User: The target is a DsrE family protein from Alcanivoracaceae: MNLLIARSAPARDTAVRDLADMALTLAAFAQPVTVLFSGAGVLSLLQDQHGDSELVEQLRNLPDFDIRCVAEAQAMTDQLGSDAPLIPVTPLSVSEVQALMHQATQVWGW

The starting antibody Fv is: VH: EVQLQQSGPVLVKPGASVKMSCKASGYTFTDYAINWVKQSRGKSLEWLGLIIPLDGSTTYNQKFRGKATLTVDKSSSTAYMELNSLTSEDSAVYYCARYDIIDFVLDYWGQGTLVTVSA VL: DIVMTQSHKFMSTSVGDRVSITCKASQDISFLVAWFQQKPGQSPKLLIYSASKRFTGVPDRFTGSGSGTDFTFTISSVQAEDLAVYYCQQTLSYPLTFGAGTKLELK

Predicted starting complex, target first:
């Protein structure tokens, strides 16, 4: 399984868009992909992306192409509060993130 | 062959505690979480929680916090569930199941442990 | 908690027929549903995960489809050994939750 980790806020650079492109490409070639939103990367899950409709569309394509999306539970609480994320994501504990990283065949940071 | 072998049926009185076991074989025990699921007669399946054997961390269904306690013994590849303060509502079959963190699925299940709470 | 609703408690069928069992989630869970088969006196067995992927060793006649909130489990040609209770389960978030089950019976 390929683990793609989104660490950067979407407003600062193109990292999350580049990650989404790689995730969709890997999925198109039937490669197993999981996207983890970590730290500031959880800001990509905000409903309001300041009118960036292309980013929103890319992120919504992830679950539509059967890409599993997960996020650090504490970061979700800290950054989203009670707001629903832009796309369905599974909140993971620290221990679950460590288990996921242990099982991944490749880990990619953005 | 992945196998989860659970302890045998138990008959207990109200107010007692019971500790049941789930012995795993055929895979690396610390690579997968163990989940516990309750099935009352004529009712659906209820998830109680999970334990990650690597570090012993647990996640509980809030409905069962204080009722169930999950532990593991890594040296024997065995997971345990203890139920306390038993009532007739705790009479059920209890399953352990292996949790694949990659696909987030309960892929292999034990045969179940029947718990009967009787006055 | 995410509620998984199976609207049919039982379905009658004949050997060789196509049967479909439905499951509805109380919120968008994308493709994150699993389907289990349980025969009397046995533990549940995983058949389908991630909405449409067959687990190892599961025959081709078992398929799953759907996304978002509406999911379907299909047996393309029912065999006598397929008579069981079928449960859907959401795998998006804790607590993991199951449908109430749909029992498949012979006419």
């Amino acid at each position: 399984m390929n683990l793609l980790i989104a660490r950067s806020a979407p407003a600062r650079d193109t990292a999350v868009r580049d990650l989404a492109d790689m995730a969709l490409t890997l999925a198109a070639f039937a490669q197993p992909v999981t996207v983890l939103f970590s730290g500031a990367g959880v800001l990509s899950l905000l409903q309001d992306q300041h009118g960036d409709s292309e980013l929103v569309e890319q992120l919504r394509n992830l679950p539509d192409f059967d890409i599993r999306c997960v996020a650090e539970a504490q970061a979700m609480t800290d950054q989203l509060g009670s707001d629903a994320p832009l796309i369905p994501v599974t909140p993971l504990s620290v221990s679950e993130v460590q288990a996921l990283m242990h099982q991944a065949t490749q880990v990619w940071g953005w | 062959e992945v196998q989860l072998q659970q302890s045998g049926p138990v008959l207990v009185k109200p107010g007692a505690s019971v500790k049941m076991s789930c012995k795993a074989s055929g895979y690396t025990f610390t690579d997968y979480a163990i989940n516990w699921v309750k099935q009352s007669r004529g009712k659906s399946l209820e998830w109680l929680g999970l334990i990650i054997p690597l570090d012993g961390s647990t996640t509980y269904n809030q409905k069962f916090r204080g009722k169930a306690t999950l532990t593991v013994d890594k040296s024997s590849s065995t997971a345990y569930m203890e139920l306390n303060s038993l009532t007739s509502e705790d009479s059920a079959v209890y399953y352990c199941a292996r949790y694949d963190i990659i696909d987030f699925v309960l892929d292999y299940w034990g045969q179940g442990t029947l718990v009967t709470v009787s006055a | 908690d995410i509620v998984m609703t199976q609207s049919h408690k039982f379905m009658s069928t004949s050997v060789g027929d196509r049967v479909s069992i439905t499951c509805k989630a109380s919120q968008d869970i994308s493709f994150l549903v699993a389907w289990f088969q349980q025969k009397p006196g046995q533990s549940p067995k995983l058949l389908i995960y991630s909405a449409s992927k067959r687990f190892t060793g599961v025959p081709d006649r078992f398929t799953g489809s759907g996304s978002g909130t509406d999911f379907t489990f299909t047996i393309s040609s029912v065999q006598a050994e397929d008579l069981a209770v079928y449960y859907c389960q959401q795998t998006l978030s804790y607590p993991l939750t199951f449908g109430a089950g749909t029992k498949l019976e012979l006419k």

Where does it sit?

Advisor: It covers the target's strand residues R68 and T90 to L92, loop residues including D66 and P88, and a helical face from S95 to Q103. Binder residues carry HC or LC for heavy or light chain, unlabelled residues are the target's, and numbering is sequential along each chain. All structures and outcomes here are computed predictions, untested by experiment.

User: HC D31 grazes H102 and Q103, HC F104 rests against R68, V70 and L92, LC F31 covers P63 and D66 to R68, and LC Y94 hydrogen-bonds to E96. Does HC D31F/F104W with LC F31Y/Y94T retain less affinity than the start?

Advisor: Yes, far less is predicted, so the start remains the parent. No reliable pose emerges to show which change is responsible.

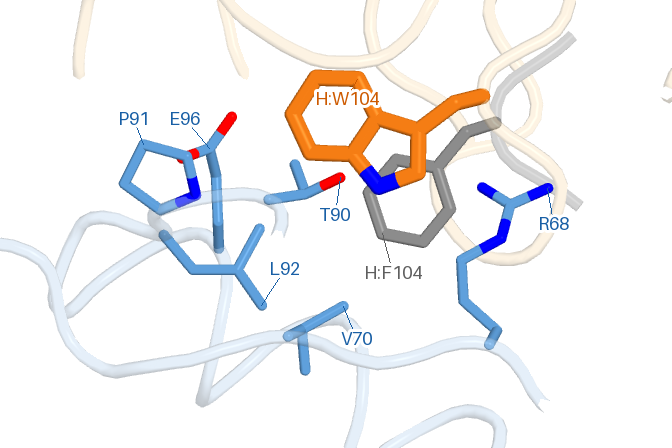
HC F104W near R68, V70 and L92, with the old side chain gray, the new one orange and target residues blue. Only one of the repeated predictions is pictured each time, with dashes for its possible hydrogen bonds; some don't hold up in repeat predictions, and the text doesn't count them.

User: HC I52 contacts S95 and E96, HC L54 has no steady partner, and LC L32 lies against R68. Does HC I52L/L54K with LC L32E do anything to binding?

Advisor: Yes, it strengthens predicted binding and becomes the parent. LC E32 forms a salt bridge with R68, which also gains a backbone hydrogen bond with HC I102. HC L52 keeps the old contacts, and HC K54 brushes H102. Pairing the arginine with a carboxylate plausibly helps, though no change is isolated.

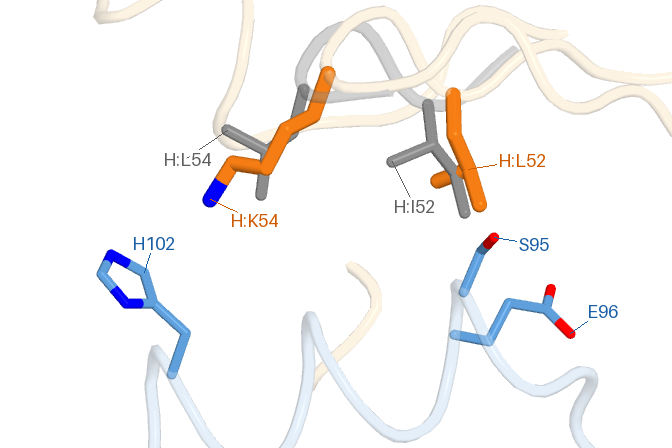
HC I52L/L54K beside S95, E96 and H102.

User: HC D55 hydrogen-bonds to S95 and LC Y94 to E96, while HC F104 covers R68, V70, T90 and L92. How does HC D55N/F104Q with LC Y94E compare?

Advisor: It probably underperforms the parent by far. Its placement is uncertain, but it may suffer from losing a hydrophobic ring and putting an acid beside E96.

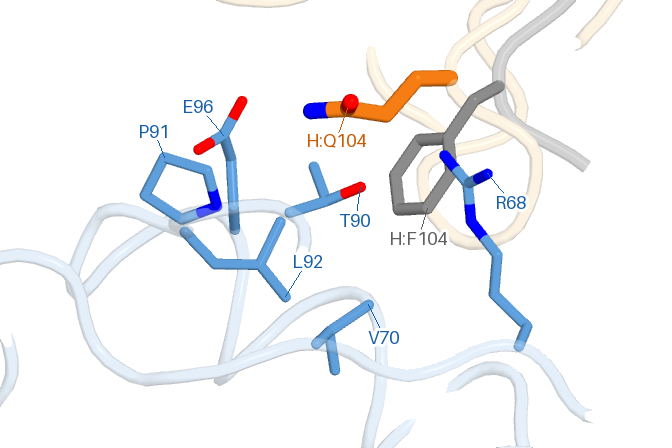
HC F104Q with R68, V70, T90 and L92.

User: HC I101 contacts E96, and HC F104 the patch around R68. LC L92 lies against P88 and V89 with a backbone hydrogen bond to T90, and LC S93 grazes P91. Will HC I101H/F104Y with LC L92M/S93M engage more strongly?

Advisor: No, far less strongly in the prediction. There is no dependable pose, so a cost from adding polarity at two hydrophobic HC contacts is only a guess.

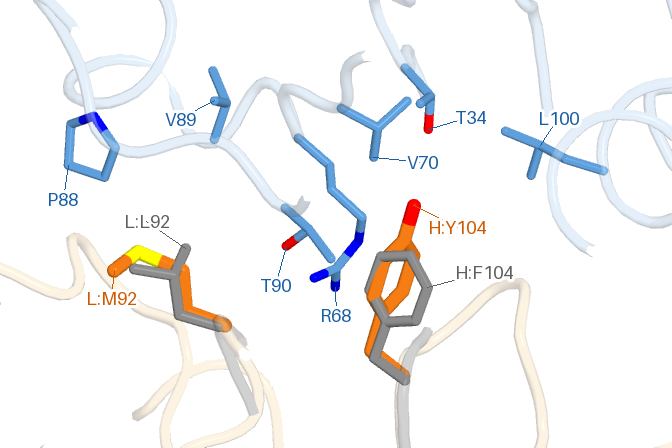
HC F104Y and LC L92M, overlaid on the parent's pose, near R68, P88 and T90.

User: HC D55 bonds to S95, and LC D28 rests on P88. What happens with HC D55N and LC D28Y?

Advisor: Binding likely goes down. Both new residues keep those contacts, but HC S57 loses its hydrogen bond to S95 and LC S30 leaves P88, suggesting that the changes disturb their neighbours.

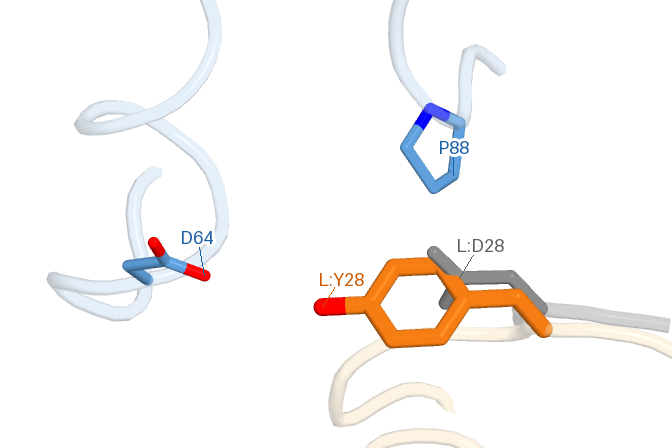
LC D28Y beside D64 and P88.

User: HC L52 touches S95 and E96, LC F31 covers D66 to R68, and LC Y94 bonds to E96. Does HC L52F with LC F31W/Y94S retain less affinity?

Advisor: Yes, much less is expected. HC F52 and LC W31 keep their contacts, the latter adding a hydrogen bond to the P63 backbone, but LC S94 loses E96. The bulkier rings or the space left by the tyrosine could be responsible.

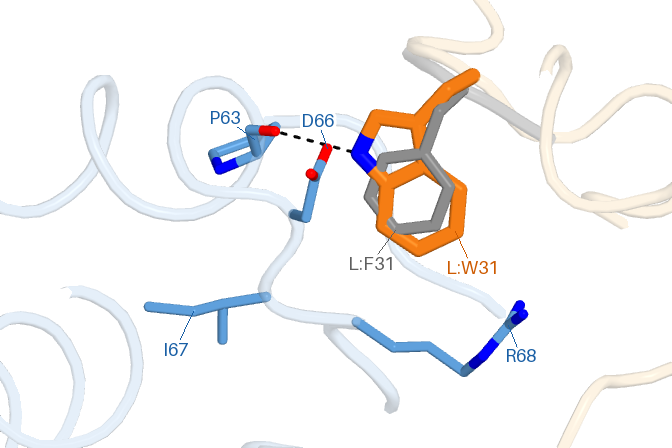
LC F31W with P63, D66, I67 and R68.

User: HC L50 grazes E96, HC L52 touches S95 and E96, HC I102 contacts M1, Q103 and R68, and LC F31 covers D66 to R68. Does HC L50K/L52T/I102M with LC F31Y affect binding?

Advisor: Yes, it greatly weakens predicted binding. HC K50 gains a salt bridge to E96, LC Y31 hydrogen-bonds to the backbone of D66 to R68, and HC M102 keeps its contacts. However, HC T52 only skims S95, and HC D55 loses its bond there. The new polar contacts may not repay the cost of shedding water.

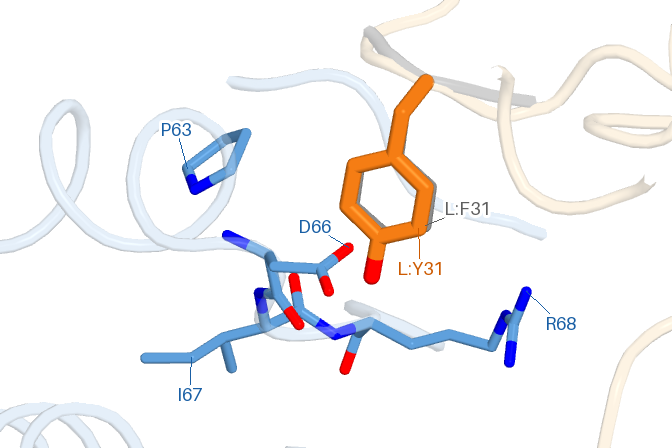
LC F31Y against P63, D66, I67 and R68.

User: HC S57 bonds to S95, HC D103 grazes R68, and LC F31 covers D66 to R68. Evaluate HC S57T/D103E with LC F31Y.

Advisor: It probably falls far below the parent. HC T57 keeps its bond, and salt bridges form from HC E103 to R68 and from LC K53 to D66. LC Y31 again bonds to the backbone but lies snugly only against D66. The contacts don't explain so large a drop, though LC F31Y recurs in poorly faring variants.

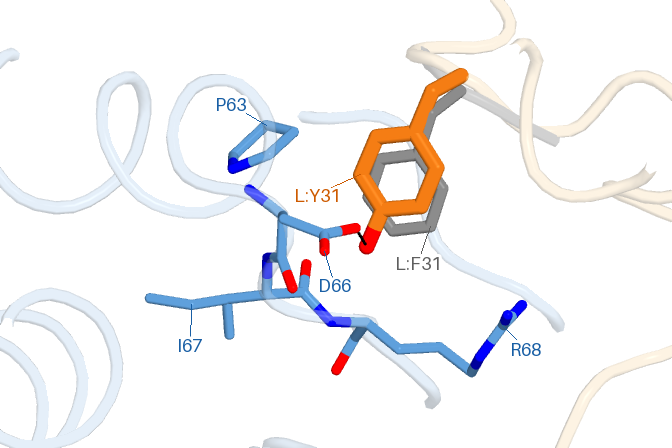
LC F31Y near P63 and D66 to R68.

User: HC F104 covers R68, V70, T90 and L92, and LC S93 grazes P91. Will HC F104M with LC S93L engage more strongly?

Advisor: Yes, more strongly as modelled, and this becomes the parent. HC M104 keeps R68 and T90, LC L93 settles against P91, and HC I101 reaches L100. Leucine suits proline's nonpolar ring, and flexible methionine may ease the fit, but their contributions can't be separated.

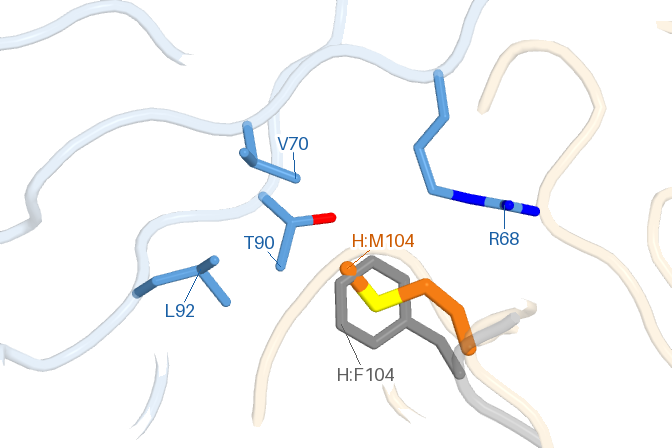
HC F104M among R68, V70, T90 and L92.

User: HC D55 bonds to S95, HC M104 contacts R68 and T90, and LC D28 rests on P88. What happens with HC D55Q/M104T and LC D28M?

Advisor: Binding likely drops. HC Q55 hydrogen-bonds to Q98 instead, HC T104 keeps only R68, LC M28 hardly reaches P88, and HC I101 leaves L100. Thinner packing may be the cause.

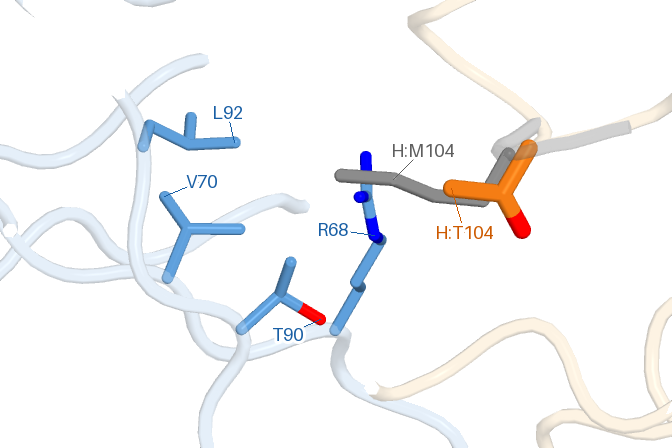
HC M104T with R68, V70, T90 and L92.

User: HC L52 touches S95 and E96, and LC T91 skims T90. Does HC L52F with LC T91Y retain less affinity?

Advisor: Yes, the computed loss is large. Both positions keep their contacts and HC I101 gains A99, so the contacts offer no explanation. The larger rings might crowd the binder's own loops.

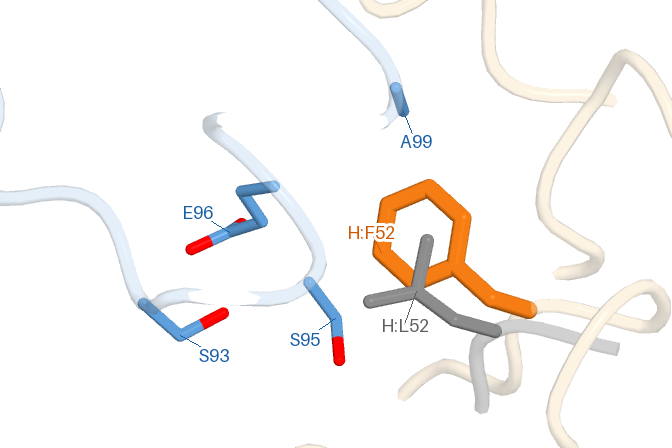
HC L52F near S95, E96 and A99.

User: HC Y99 has no steady target contact, and LC Y94 leans on and hydrogen-bonds to E96. Does HC Y99L with LC Y94F do anything?

Advisor: Not really, it's predicted to be neutral, and the parent stays. LC F94 only brushes P91, L92 and E96, and HC L99 still lacks a partner. HC T59 now hydrogen-bonds to E96, perhaps compensating for the missing hydroxyl.

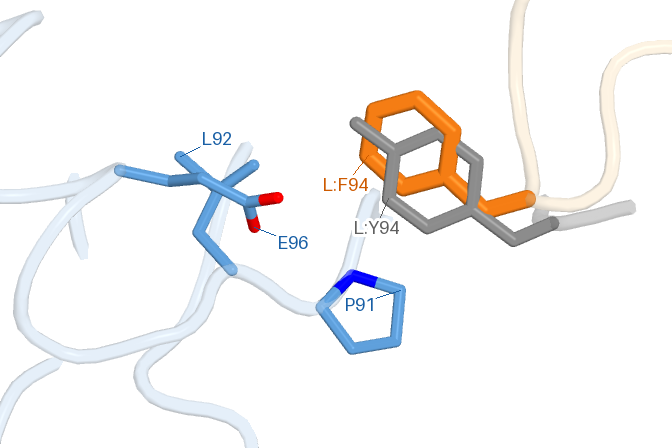
LC Y94F beside P91, L92 and E96.

User: HC M104 contacts R68 and T90, LC I29 grazes P88, LC L92 holds P88 to T90, and LC Y94 bonds to E96. How does HC M104S with LC I29V/L92F/Y94F compare?

Advisor: It probably does far worse than the parent. No trustworthy pose results, but serine may be too small at HC 104, or phenylalanine too bulky at LC 92.

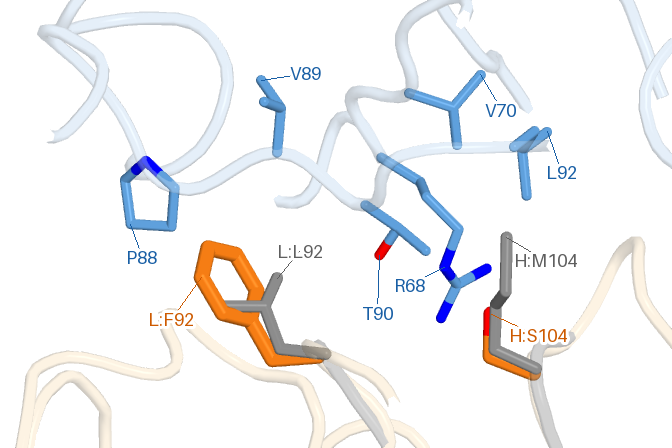
LC L92F and HC M104S, overlaid on the parent's pose, near R68, P88 and V89.

User: HC Y32 skims Q103, LC S30 contacts P88, LC T91 skims T90, and LC Y94 bonds to E96. Will HC Y32F with LC S30E/T91S/Y94R engage more strongly?

Advisor: No, it is expected to engage far less strongly. HC F32 loses its light contact, LC S91 still skims T90, LC E30 adds P63, and LC R94 forms a salt bridge with E96. These contacts leave the decline unexplained.

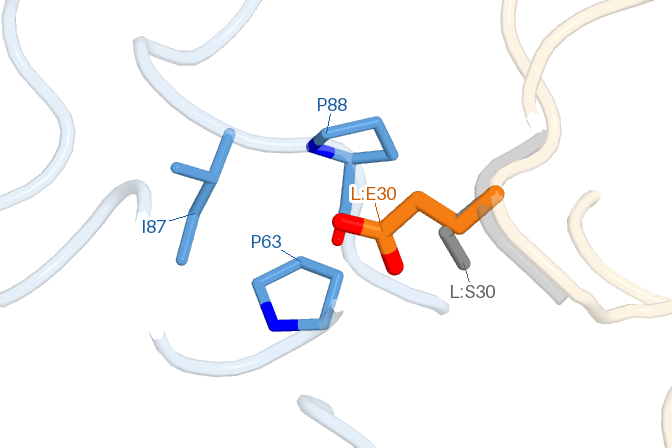
LC S30E with P63, I87 and P88.

User: In this parent HC D31 hydrogen-bonds to H102 and Q103, HC Y32 skims Q103, LC T91 skims T90, and LC Y94 bonds to E96. What happens with HC D31I/Y32V and LC T91Y/Y94L?

Advisor: Binding likely falls sharply. The pose is unresolved, though the aliphatic replacements cannot make side-chain hydrogen bonds to H102 or E96, which may contribute.

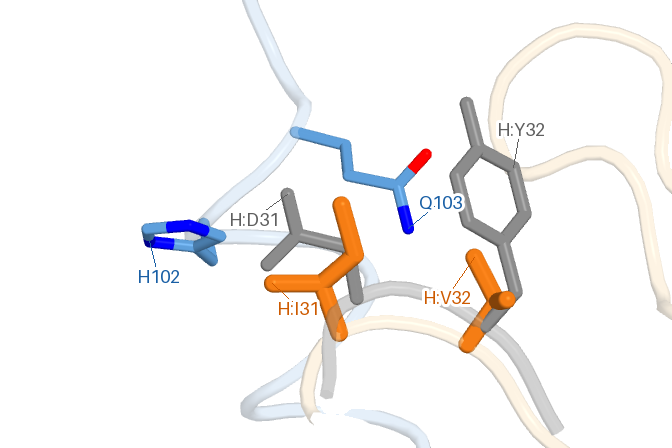
HC D31I/Y32V, overlaid on the parent's pose, beside H102 and Q103.

User: HC Y99 lacks a steady partner, HC I102 contacts M1 and Q103, both it and HC D103 make backbone hydrogen bonds with R68, and LC Y94 bonds to E96. Does HC Y99L/I102V/D103N with LC Y94F retain less affinity?

Advisor: No, it is predicted to hold more, and it becomes the parent. HC V102 keeps its contacts, HC N103 leaves R68, HC T59 takes over the bond to E96, and HC I101 adds A99. Since HC Y99L with LC Y94F is neutral alone, the gain probably involves HC I102V/D103N, though the contacts don't show why.

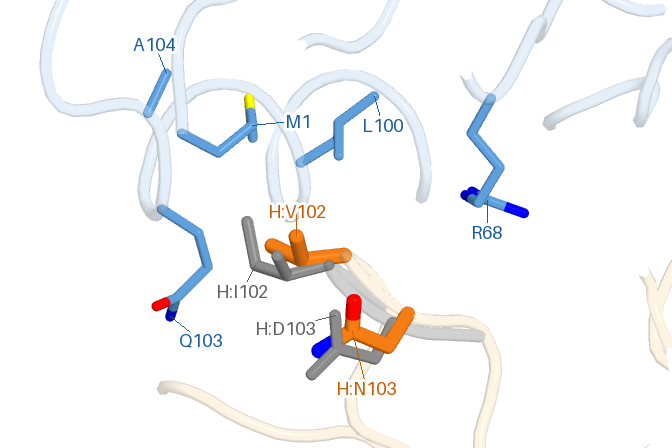
HC I102V/D103N near M1, R68 and Q103.

User: LC S30 touches P88, and LC L92 holds P88 to T90. Does LC S30F/L92Y alter binding?

Advisor: Yes, it severely weakens modelled binding. The binder can't be placed reliably, perhaps because two added rings overfill the space around P88.

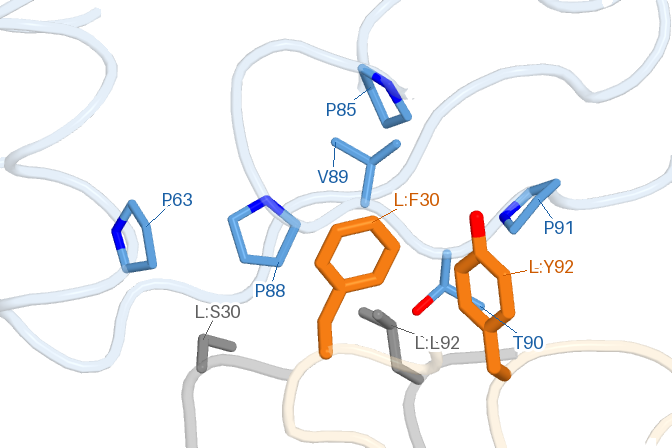
LC S30F/L92Y around P88, V89 and T90.

User: HC Y32 skims Q103, and HC I101 lies against E96, A99 and L100. Evaluate HC Y32H/I101T.

Advisor: It probably underperforms the parent by a wide margin. No clear pose emerges, but a smaller, polar threonine may cover that helical face poorly.

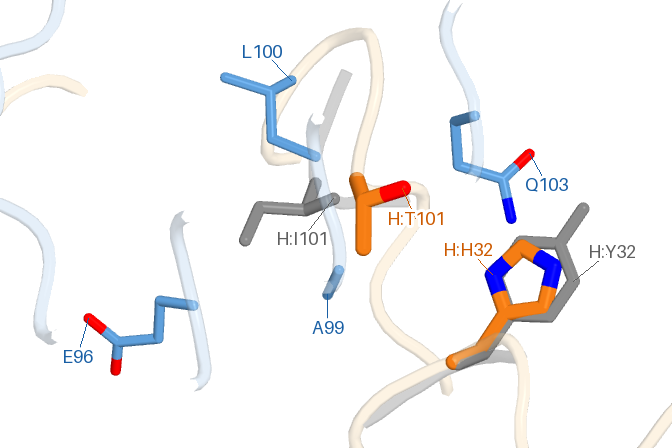
HC Y32H/I101T, overlaid on the parent's pose, near E96, A99, L100 and Q103.

User: Which design is best overall?

Advisor: The one carrying HC I52L/L54K/Y99L/I102V/D103N/F104M and LC L32E/S93L/Y94F, predicted to be far better than the start, with a confidently modelled interface: VH: EVQLQQSGPVLVKPGASVKMSCKASGYTFTDYAINWVKQSRGKSLEWLGLILPKDGSTTYNQKFRGKATLTVDKSSSTAYMELNSLTSEDSAVYYCARLDIVNMVLDYWGQGTLVTVSA VL: DIVMTQSHKFMSTSVGDRVSITCKASQDISFEVAWFQQKPGQSPKLLIYSASKRFTGVPDRFTGSGSGTDFTFTISSVQAEDLAVYYCQQTLLFPLTFGAGTKLELK

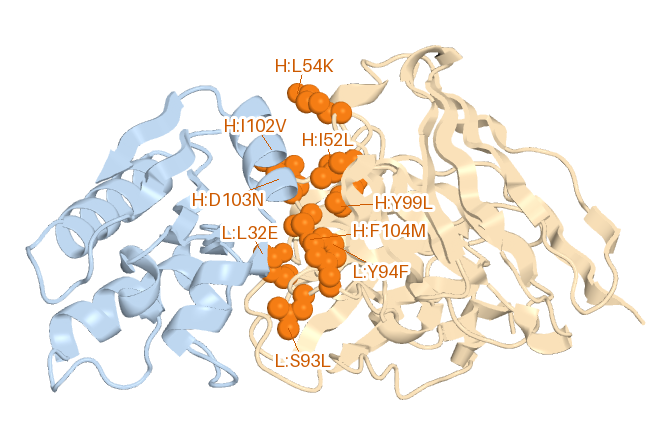
The final complex, with the target pale blue, the binder pale orange and changed side chains as orange spheres.

User: What does this target want from a binder?

Advisor: The predictions favor surrounding R68 with an acid at LC 32, phenylalanine at LC 31, methionine at HC 104 and a backbone hydrogen bond from HC V102. They favor aliphatic side chains nearby: leucines at LC 92 and LC 93 along P88 to P91, leucine at HC 52 against S95 and E96, and isoleucine at HC 101 against A99 and L100. Short polar residues supply hydrogen bonds, from HC D55 and HC S57 to S95, HC T59 to E96, and HC D31 to H102. The hydroxyl at LC 94 appears dispensable when the ring stays.

They disfavor variants with aromatics at HC 52, LC 91 or LC 92, tyrosine or tryptophan at LC 31, or polar residues at HC 101 or HC 104. These preferences are inferred from grouped changes, and an extra salt bridge or hydrogen bond does not ensure stronger predicted binding.